The target is a response regulator receiver domain from a Flavobacterium protein. The site considered here is a largely nonpolar helical face and its neighbouring loops, bordered by charged side chains. It is engaged by a 92-residue minibinder. All structures and binding effects are computed rather than measured, and may be mistaken.

Target sequence: MKKSVLIIDNDPIYRTISQKIIEKLDLAETIFVEKNGYTAIDFIINVLATKSKLPEIIFLDIEMPVMNGWEFMDEYCKIENTLLTGIEIYIVSSSISQVDKDKAKSYSEIKDFISKPLTIENLKTILG

Starting binder sequence: DRREEARRLIRQLRSNLLAYFRLYIKPFGLFGREAREEFAELFEENFPEHAEEAREAADDDDDGEDDEEFREALRERREELRELEREAEEER

In silico complex, binder last:
């Protein structure tokens, strides 16, 4: 059963490429895109307020203006966790830092830390 | 140092363009012809030694329907790289 996906990434080229390839390979039921942590948190709050379907998979960039990926995680974790049941978050980062990998492990909500850009194999494994 | 940060960002953005080309655009023929031609132009500015490969990848017919967001993103990246290059060049 295909999943709903939220892509949170400040790179508009990556957002459009990733959306296009996921669509071409028919790997998602619905694809949502947000350009930073602030708009992404606002999106989630609005989905909860309107009782709309939550994304089941989140691909989260770290280095973003306005609200970076770690600031997003901090705001995300303030939301009552029973409202966010079943959402898997994957950090997707251009930079591979052991500090960032270790930090990602400190969040139980984060399923994995993956090098950007996601490969087709990554997408099929996570979404397929 | 702002110049070092600009150089770091240039390297990161260029590395991303190469990855996007090699992993997605070329293997899957993403987007329409006009969008791929615009990508090739931006790619050539950053990797002139790979220009022919990028042009050949763009020389394919396609429907090109919802490429405007991607094309605008390319134009913005081109401007961003040009501004970063100016900032990286010994100016206050």
């Amino acid at each position: 059963m295909k999943k709903s996906v939220l892509i949170i990434d400040n790179d508009p080229i990556y957002r459009t490429i990733s959306q296009k390839i996921i669509e071409k390979l028919d790997l998602a039921e619905t694809i949502f895109v947000e350009k930073n942590g602030y708009t992404a948190i606002d999106f989630i709050i609005n989905v909860l307020a309107t009782k709309s379907k939550l994304p089941e998979i989140i691909f989260l960039d770290i280095e973003m203006p306005v609200m970076n990926g770690w600031e997003f995680m901090d705001e995300y974790c303030k939301i009552e966790n029973t409202l966010l049941t079943g959402i898997e978050i994957y950090i997707v980062s251009s930079s591979i830092s052991q500090v960032d990998k270790d930090k990602a492990k400190s969040y139980s909500e984060i399923k994995d830390f993956i090098s950007k850009p996601l490969t087709i194999e990554n997408l099929k494994t996570i979404l397929g | 140092d702002r110049r070092e940060e600009a150089r770091r960002l240039i390297r990161q953005l260029r590395s991303n363009l190469l990855a996007y080309f090699r992993l997605y655009i070329k293997p899957f023929g993403l987007f329409g012809r006009e969008a791929r031609e615009e990508f090739a132009e931006l790619f050539e500015e950053n990797f002139p030694e790979h220009a022919e490969e990028a042009r050949e990848a763009a020389d394919d017919d396609d429907d090109g329907e919802d490429d405007e967001e991607f094309r605008e993103a390319l134009r913005e990246r081109r401007e961003e790289l040009r501004e970063l290059e100016r900032e990286a060049e010994e100016e206050r």

Initially, the binder's first helix lays Tyr20, Tyr24 and Phe28 along a strip formed by target Ile13, Tyr14, Ile17, Ile21, Pro117 and Ile120. Binder Leu30 and Phe31 contribute from the following loop, and Phe70 and Arg77 from the fourth helix. Each design is compared with its parent, the best design up to that point, and every change refers to the binder.

The first design, combining p.Gln12Arg, p.Leu23Thr, p.Phe47Leu and p.Ala73Leu, shows improved predicted binding. Where Gln12 only grazes target Glu63 and Ser94, the longer, cationic Arg12 rests against both and forms a salt bridge with the glutamate. Thr23 stays on target Pro117, Leu73 keeps target Pro12 but releases Ile13, and position 47 remains outside the interface. Binder Asn16 also gains a hydrogen bond to target Ser94. The salt bridge is a plausible contributor, although no change is isolated. All four are carried forward in the new parent.

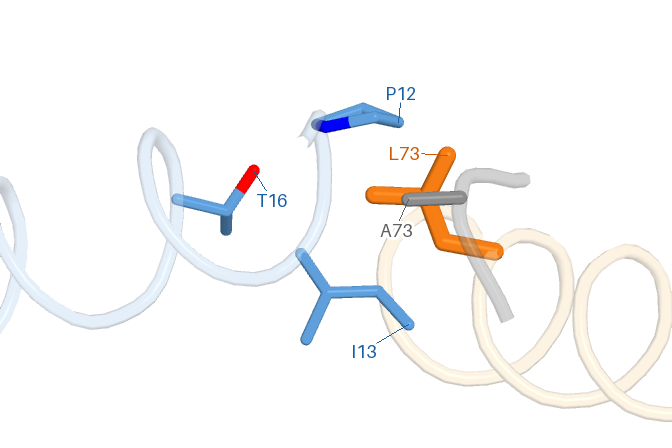
The p.Ala73Leu change beside target Pro12, Ile13 and Thr16, with the old side chain gray, the new one orange and target residues blue. Here and below, any dashes link polar atoms that lie close in one sampled model; a bond that most other predictions lack is treated as absent in the text.

With p.Glu49Asp, p.Asp61Pro, p.Arg71Lys and p.Leu73Ala, the binder is predicted to bind less tightly. Only position 73 touches the target, and alanine there regains target Ile13 alongside Pro12. Binder Asp67 also pairs with target Lys20. These contacts do not explain the decline, which might reflect the smaller nonpolar side chain or effects on the fold. The parent is retained.

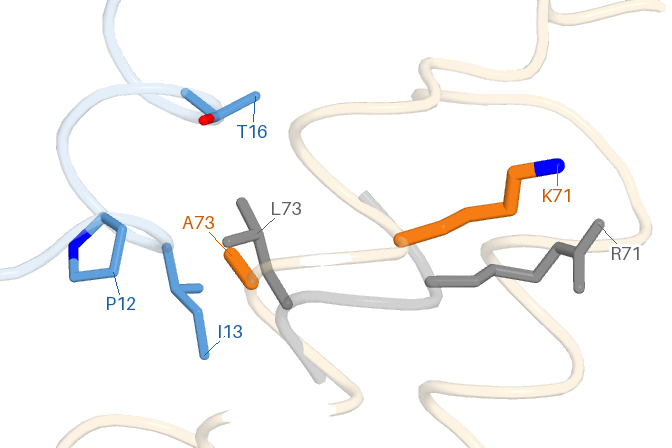
The p.Leu73Ala and p.Arg71Lys changes, with target Pro12, Ile13 and Thr16.

There is reason to expect that p.Tyr24Met, p.Ile25Asp, p.Phe28Val and p.Phe31Arg together make binding much weaker. No reliable complex emerges. In the parent, these binder residues collectively cover target Ile17, Ile21 and Ile120, so removing aromatic rings while introducing charges probably leaves that nonpolar surface poorly matched.

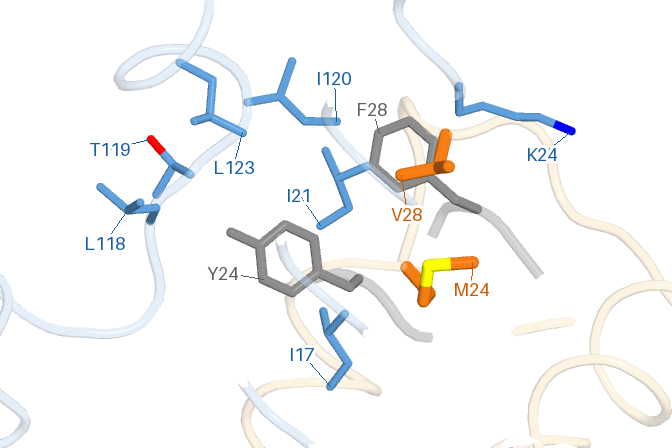
The p.Tyr24Met and p.Phe28Val changes near target Ile17, Ile21 and Ile120.

For p.Arg12Lys, p.Tyr24Val, p.Phe31Val and p.Leu74Ile, the computed verdict is a large loss. Lys12 preserves the salt bridge to target Glu63. Val24, however, no longer reaches target Pro117 or Ile120 and cannot hydrogen-bond to the backbone of target Leu118. Val31 keeps only target Lys20, and Ile74 leaves target Ile13. The valines appear too short to replace the rings.

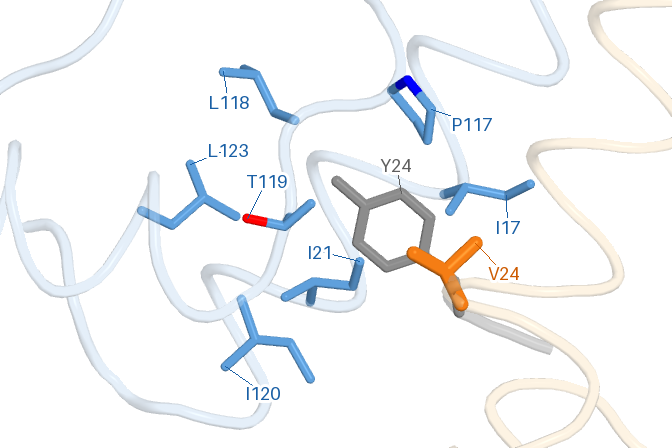
The p.Tyr24Val change among target Ile17, Ile21, Pro117, Leu118 and Ile120.

Under p.Asn16Asp, p.Leu17Phe, p.Ala19Glu and p.Leu73Arg, interaction is predicted to be strongly disfavoured. The binder's placement becomes uncertain. Ala19 and Leu73 previously rest on target Pro117 and Pro12, respectively, and charged replacements may suit these nonpolar rings poorly, though the other changes could also contribute.

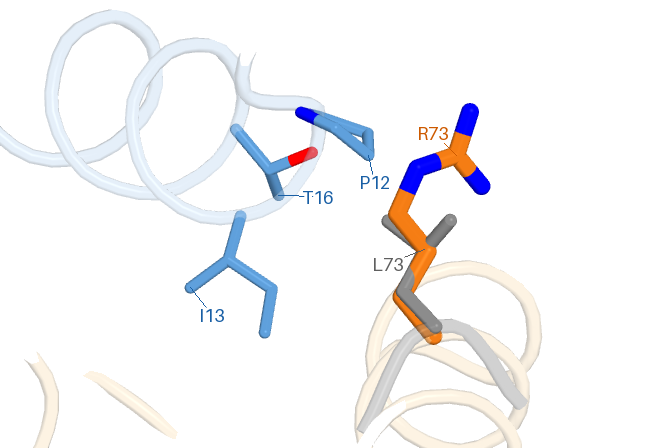
The p.Leu73Arg change beside target Pro12, Ile13 and Thr16.

With p.Leu9Glu, p.Asn46Phe and p.Glu52Ala installed, the design is expected to be an inferior binder. None of these positions contacts the target consistently, before or after. Binder Arg12 nevertheless loses its salt bridge to target Glu63, while Asp67 gains one to target Lys20. An indirect effect, perhaps on helix packing, seems likely.

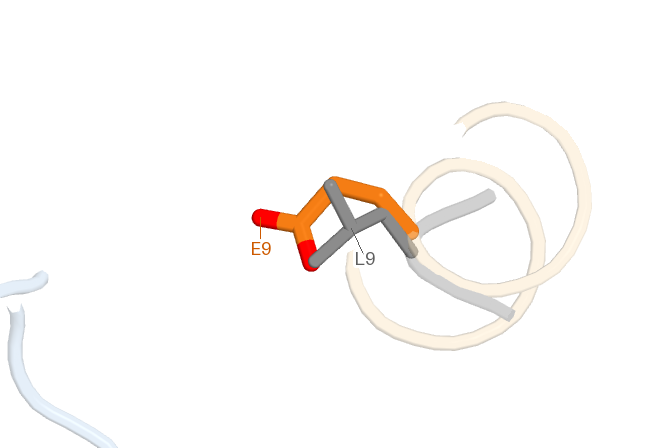
The p.Leu9Glu change, with no target residue near enough to be drawn.

The design carrying p.Leu17Ile, p.Tyr20Phe and p.Leu74Tyr shows greatly reduced predicted binding. It has no dependable bound arrangement. Phenylalanine lacks the hydroxyl with which binder Tyr20 can hydrogen-bond to target Asp11, and the other two changes reshape side chains bordering target Ile13. Either disturbance could matter.

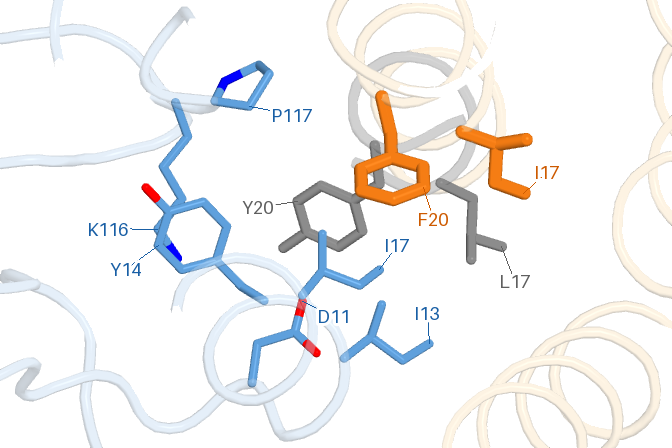
The p.Tyr20Phe and p.Leu17Ile changes near target Asp11, Ile13, Tyr14 and Ile17.

With p.Arg8Gln, p.Leu17Ile, p.Ile25Val and p.Arg77Leu, the binder appears in the prediction to bind far less tightly. Its position cannot be assigned with confidence. Leucine cannot reproduce the salt bridge from Arg77 to target Asp11, and valine shortens a side chain resting on target Ile17. Because p.Leu17Ile also occurs in the preceding design, it remains another suspect.

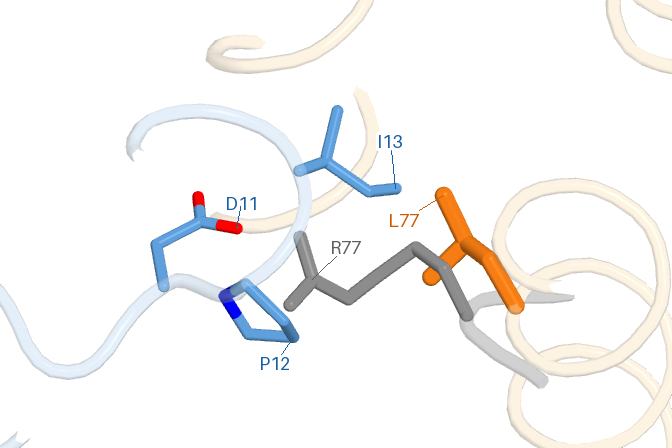
The p.Arg77Leu change beside target Asp11, Pro12 and Ile13.

There is reason to expect that p.Asn16Asp, p.Ala35Thr and p.Ala57Phe make binding stronger. Asp16 keeps the hydrogen bond to target Ser94, despite bringing a like charge near target Asp11. Positions 35 and 57 lie outside the interface, yet binder Tyr24 now also meets target Tyr14 and Ser18, and Phe28 reaches target Leu25. Binder Leu30, Phe31 and Leu74 each give up some contact. The first helix may be seated better, although the responsible change is unknown. This design becomes the parent, which suggests that p.Asn16Asp alone does not account for the large loss it accompanied earlier.

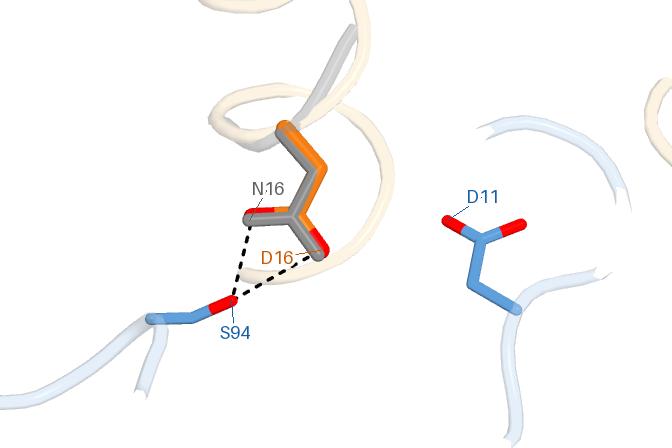
The p.Asn16Asp change with target Asp11 and Ser94.

For p.Tyr24Phe, p.Leu30Arg and p.Leu74Val, the predicted verdict is a large loss. Lacking the hydroxyl, Phe24 forfeits the hydrogen bond to the target Leu118 backbone, and it loses target Tyr14, Ser18 and Ile120. Arg30 trades contact with target Ile21 for a position near the similarly charged target Lys24, while Val74 remains marginal. Lost anchoring and repulsion may both contribute.

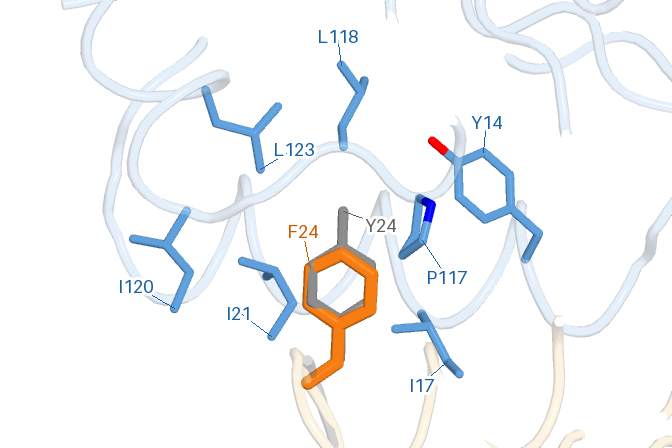
The p.Tyr24Phe change among target Tyr14, Ile17, Pro117, Leu118 and Ile120.

Under p.Arg8Asp, p.Leu30Asp and p.Leu74Glu, interaction is expected to be heavily disfavoured. No convincing complex is obtained. Carboxylates replace the leucines beside target Ile21 and Ile13, where shedding water would be costly. Since both charges now accompany losses at binder position 30, its nonpolar character may be what matters.

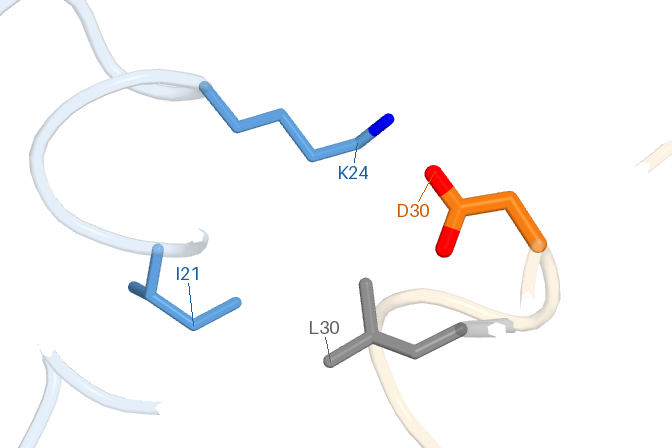
The p.Leu30Asp change laid onto the parent's pose, with target Ile21 and Lys24.

With p.Ala19Gly, p.Phe31His and p.Leu74Asn installed, the design is predicted to be a far poorer binder. Its docking is unresolved. Glycine removes the methyl group resting on target Pro117 and tends to destabilise helices. Histidine offers target Ile17 and Lys20 a more polar ring than Phe31, and asparagine likewise makes position 74 polar.

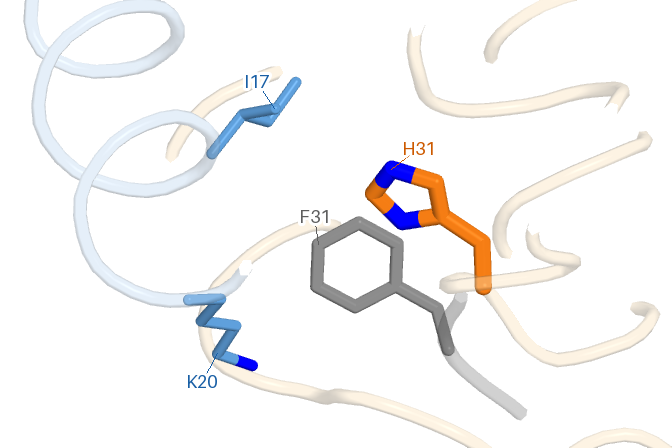
The p.Phe31His change beside target Ile17 and Lys20.

The design combining p.Tyr20Arg, p.Phe31Glu, p.Leu73Gln and p.Arg77Trp shows sharply reduced predicted binding. Again, no placement is trustworthy. Arg20 could in principle pair with target Asp11, but probably cannot replace a ring fitted among target Ile13, Tyr14, Ile17 and Pro117. The other changes remove nonpolar surface at positions 31 and 73 and the charge at position 77.

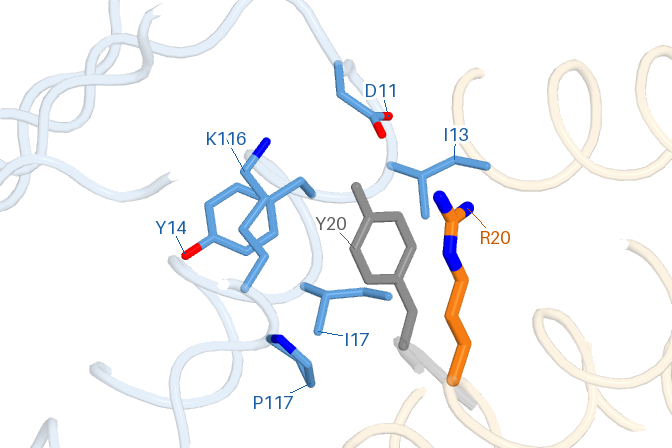
The p.Tyr20Arg change among target Asp11, Ile13, Tyr14, Ile17 and Pro117.

With p.Thr23Arg, p.Phe31Asn, p.Phe70Ala and p.Arg77Trp, the binder is modelled as binding much less tightly. The bound geometry is uncertain. Both phenylalanines cover target Ile17 in the parent, and their small replacements would probably expose it. Tryptophan cannot form a salt bridge with target Asp11, and Arg23 puts a charge where threonine meets target Pro117.

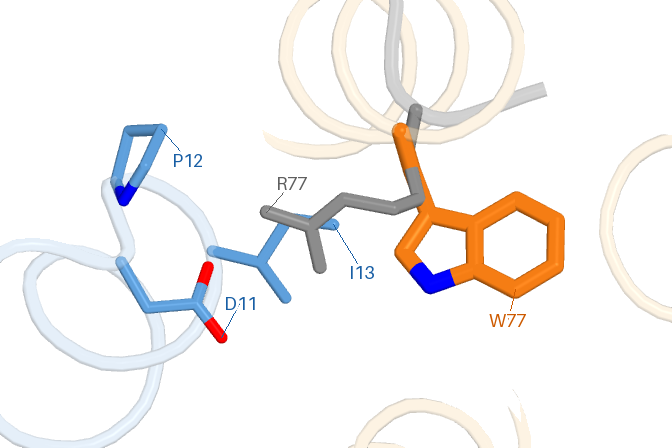
The p.Arg77Trp change laid onto the parent's pose, with target Asp11, Pro12 and Ile13.

There is reason to expect that p.Arg8Gln, p.Phe70Tyr and p.Leu73Glu make binding considerably weaker. Position 8 makes no stable contact in either form. Tyr70 retains target Thr16 but loses Ile13 and Ile17, perhaps because its hydroxyl resists burial. Glu73 still touches target Pro12, but now presents a charge to a nonpolar ring.

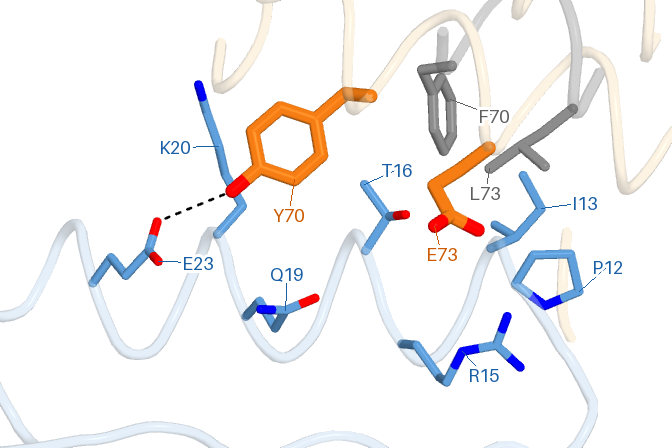
The p.Phe70Tyr and p.Leu73Glu changes near target Pro12, Ile13, Thr16 and Lys20.

For p.Tyr20Asn, p.Tyr24Leu and p.Phe28Tyr, the computed verdict is a substantial loss. Asn20 retains only target Ile17, and the smaller Leu24 only target Ile17, Ile21 and Pro117, so both tyrosine hydrogen bonds disappear. Tyr28 keeps target Ile120 and makes a backbone hydrogen bond with target Lys24, but leaves target Ile21 and Leu25. That bond seems insufficient to offset the lost packing.

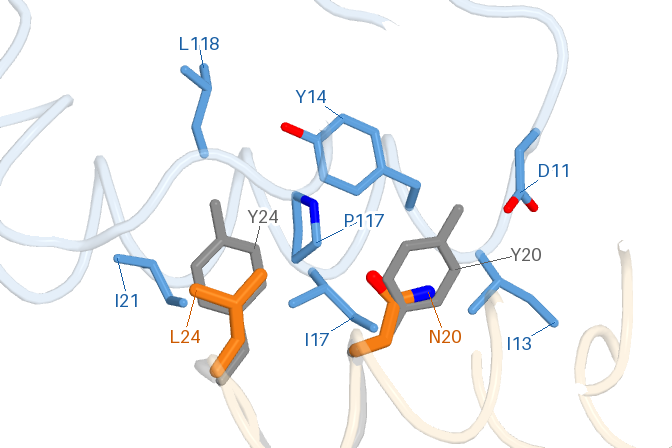
The p.Tyr24Leu and p.Tyr20Asn changes near target Asp11, Ile17, Ile21 and Pro117.

Under p.Arg12Asp, p.Phe28Glu, p.Asp67Asn and p.Leu73Met, interaction is predicted to be markedly disfavoured. Charge reversal at position 12 abolishes the salt bridge to target Glu63, and neutral Asn67 loses the one this parent makes to target Lys20. Glu28 leaves target Leu25 and sets a carboxylate against target Ile21 and Ile120. Met73 preserves contact with target Pro12, so the charge changes are the likelier causes.

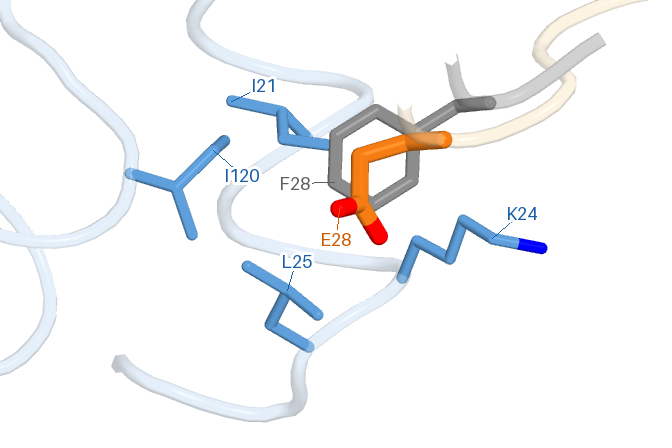
The p.Phe28Glu change beside target Ile21, Lys24, Leu25 and Ile120.

With p.Arg12His, p.Leu17Tyr, p.Ala19Lys and p.Thr23Ile installed, the design is expected to be a much inferior binder. His12 no longer engages target Glu63. Tyr17 gains packing against target Ile13, and Lys19 and Ile23 remain on target Pro117, but binder Tyr20 and Tyr24 lose some contact. The added bulk may displace the helix, compounding the loss of the salt bridge.

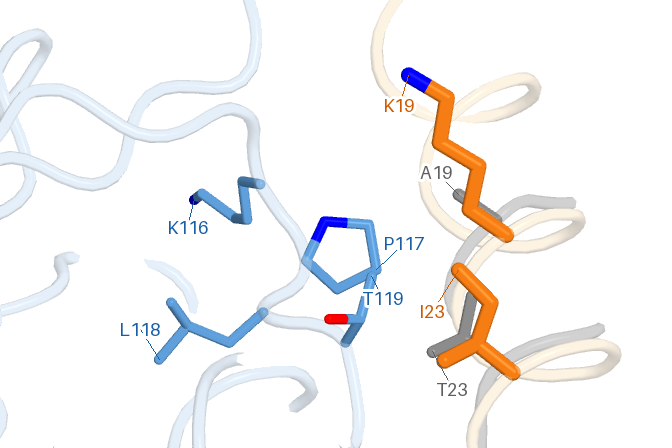
The p.Thr23Ile and p.Ala19Lys changes beside target Lys116, Pro117 and Leu118.

The design bearing p.Tyr24Glu, p.Asp67Leu, p.Phe70Trp and p.Arg77Leu shows greatly reduced predicted binding. No credible complex is found. Glutamate replaces a ring held in largely nonpolar surroundings, the leucines cannot form salt bridges with target Lys20 and Asp11, and tryptophan may crowd the space beside target Ile13 and Ile17.

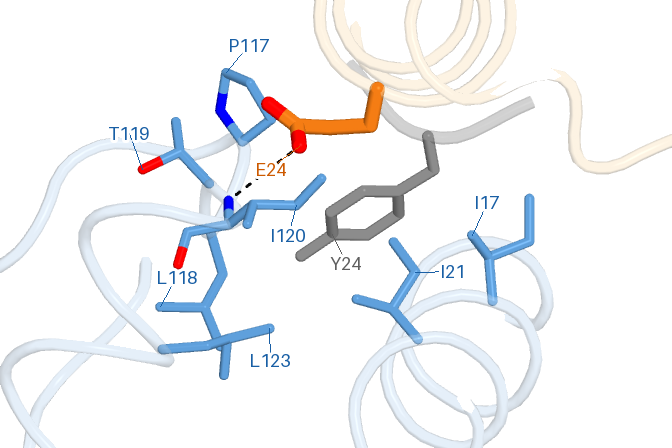
The p.Tyr24Glu change among target Ile17, Ile21, Pro117 and Ile120.

The best design overall is therefore the ninth, which carries p.Gln12Arg, p.Asn16Asp, p.Leu23Thr, p.Ala35Thr, p.Phe47Leu, p.Ala57Phe and p.Ala73Leu. Its interface is modelled with confidence, and it is predicted to bind far better than the starting design.

Final binder sequence: DRREEARRLIRRLRSDLLAYFRTYIKPFGLFGRETREEFAELFEENLPEHAEEAREFADDDDDGEDDEEFRELLRERREELRELEREAEEER

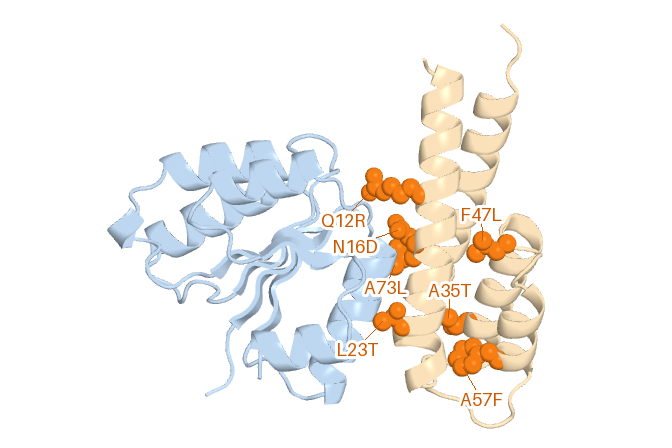
The final complex, with the target pale blue, the binder pale orange and side chains that differ from the start as orange spheres.

Although the changes are never tested singly, the predictions consistently favour an aromatic centre. They favour tyrosine at binder positions 20 and 24, where the rings cover the target surface between Ile17 and Pro117 and hydrogen bonds reach target Asp11 and the Leu118 backbone. They favour phenylalanine at positions 28, 31 and 70, supported by aliphatic residues at 25, 30 and 73, and compact side chains at 19 and 23 against target Pro117. Around this centre, they favour complementary charges: binder Arg12 for target Glu63, Arg77 for target Asp11 and Asp67 for target Lys20, with a hydrogen-bonding residue at position 16 for target Ser94. They argue against shrinking the aromatic residues, adding or removing their hydroxyls, placing charge on the target's isoleucines and prolines, or giving up the salt bridges, and they suggest caution even at positions that never touch the target.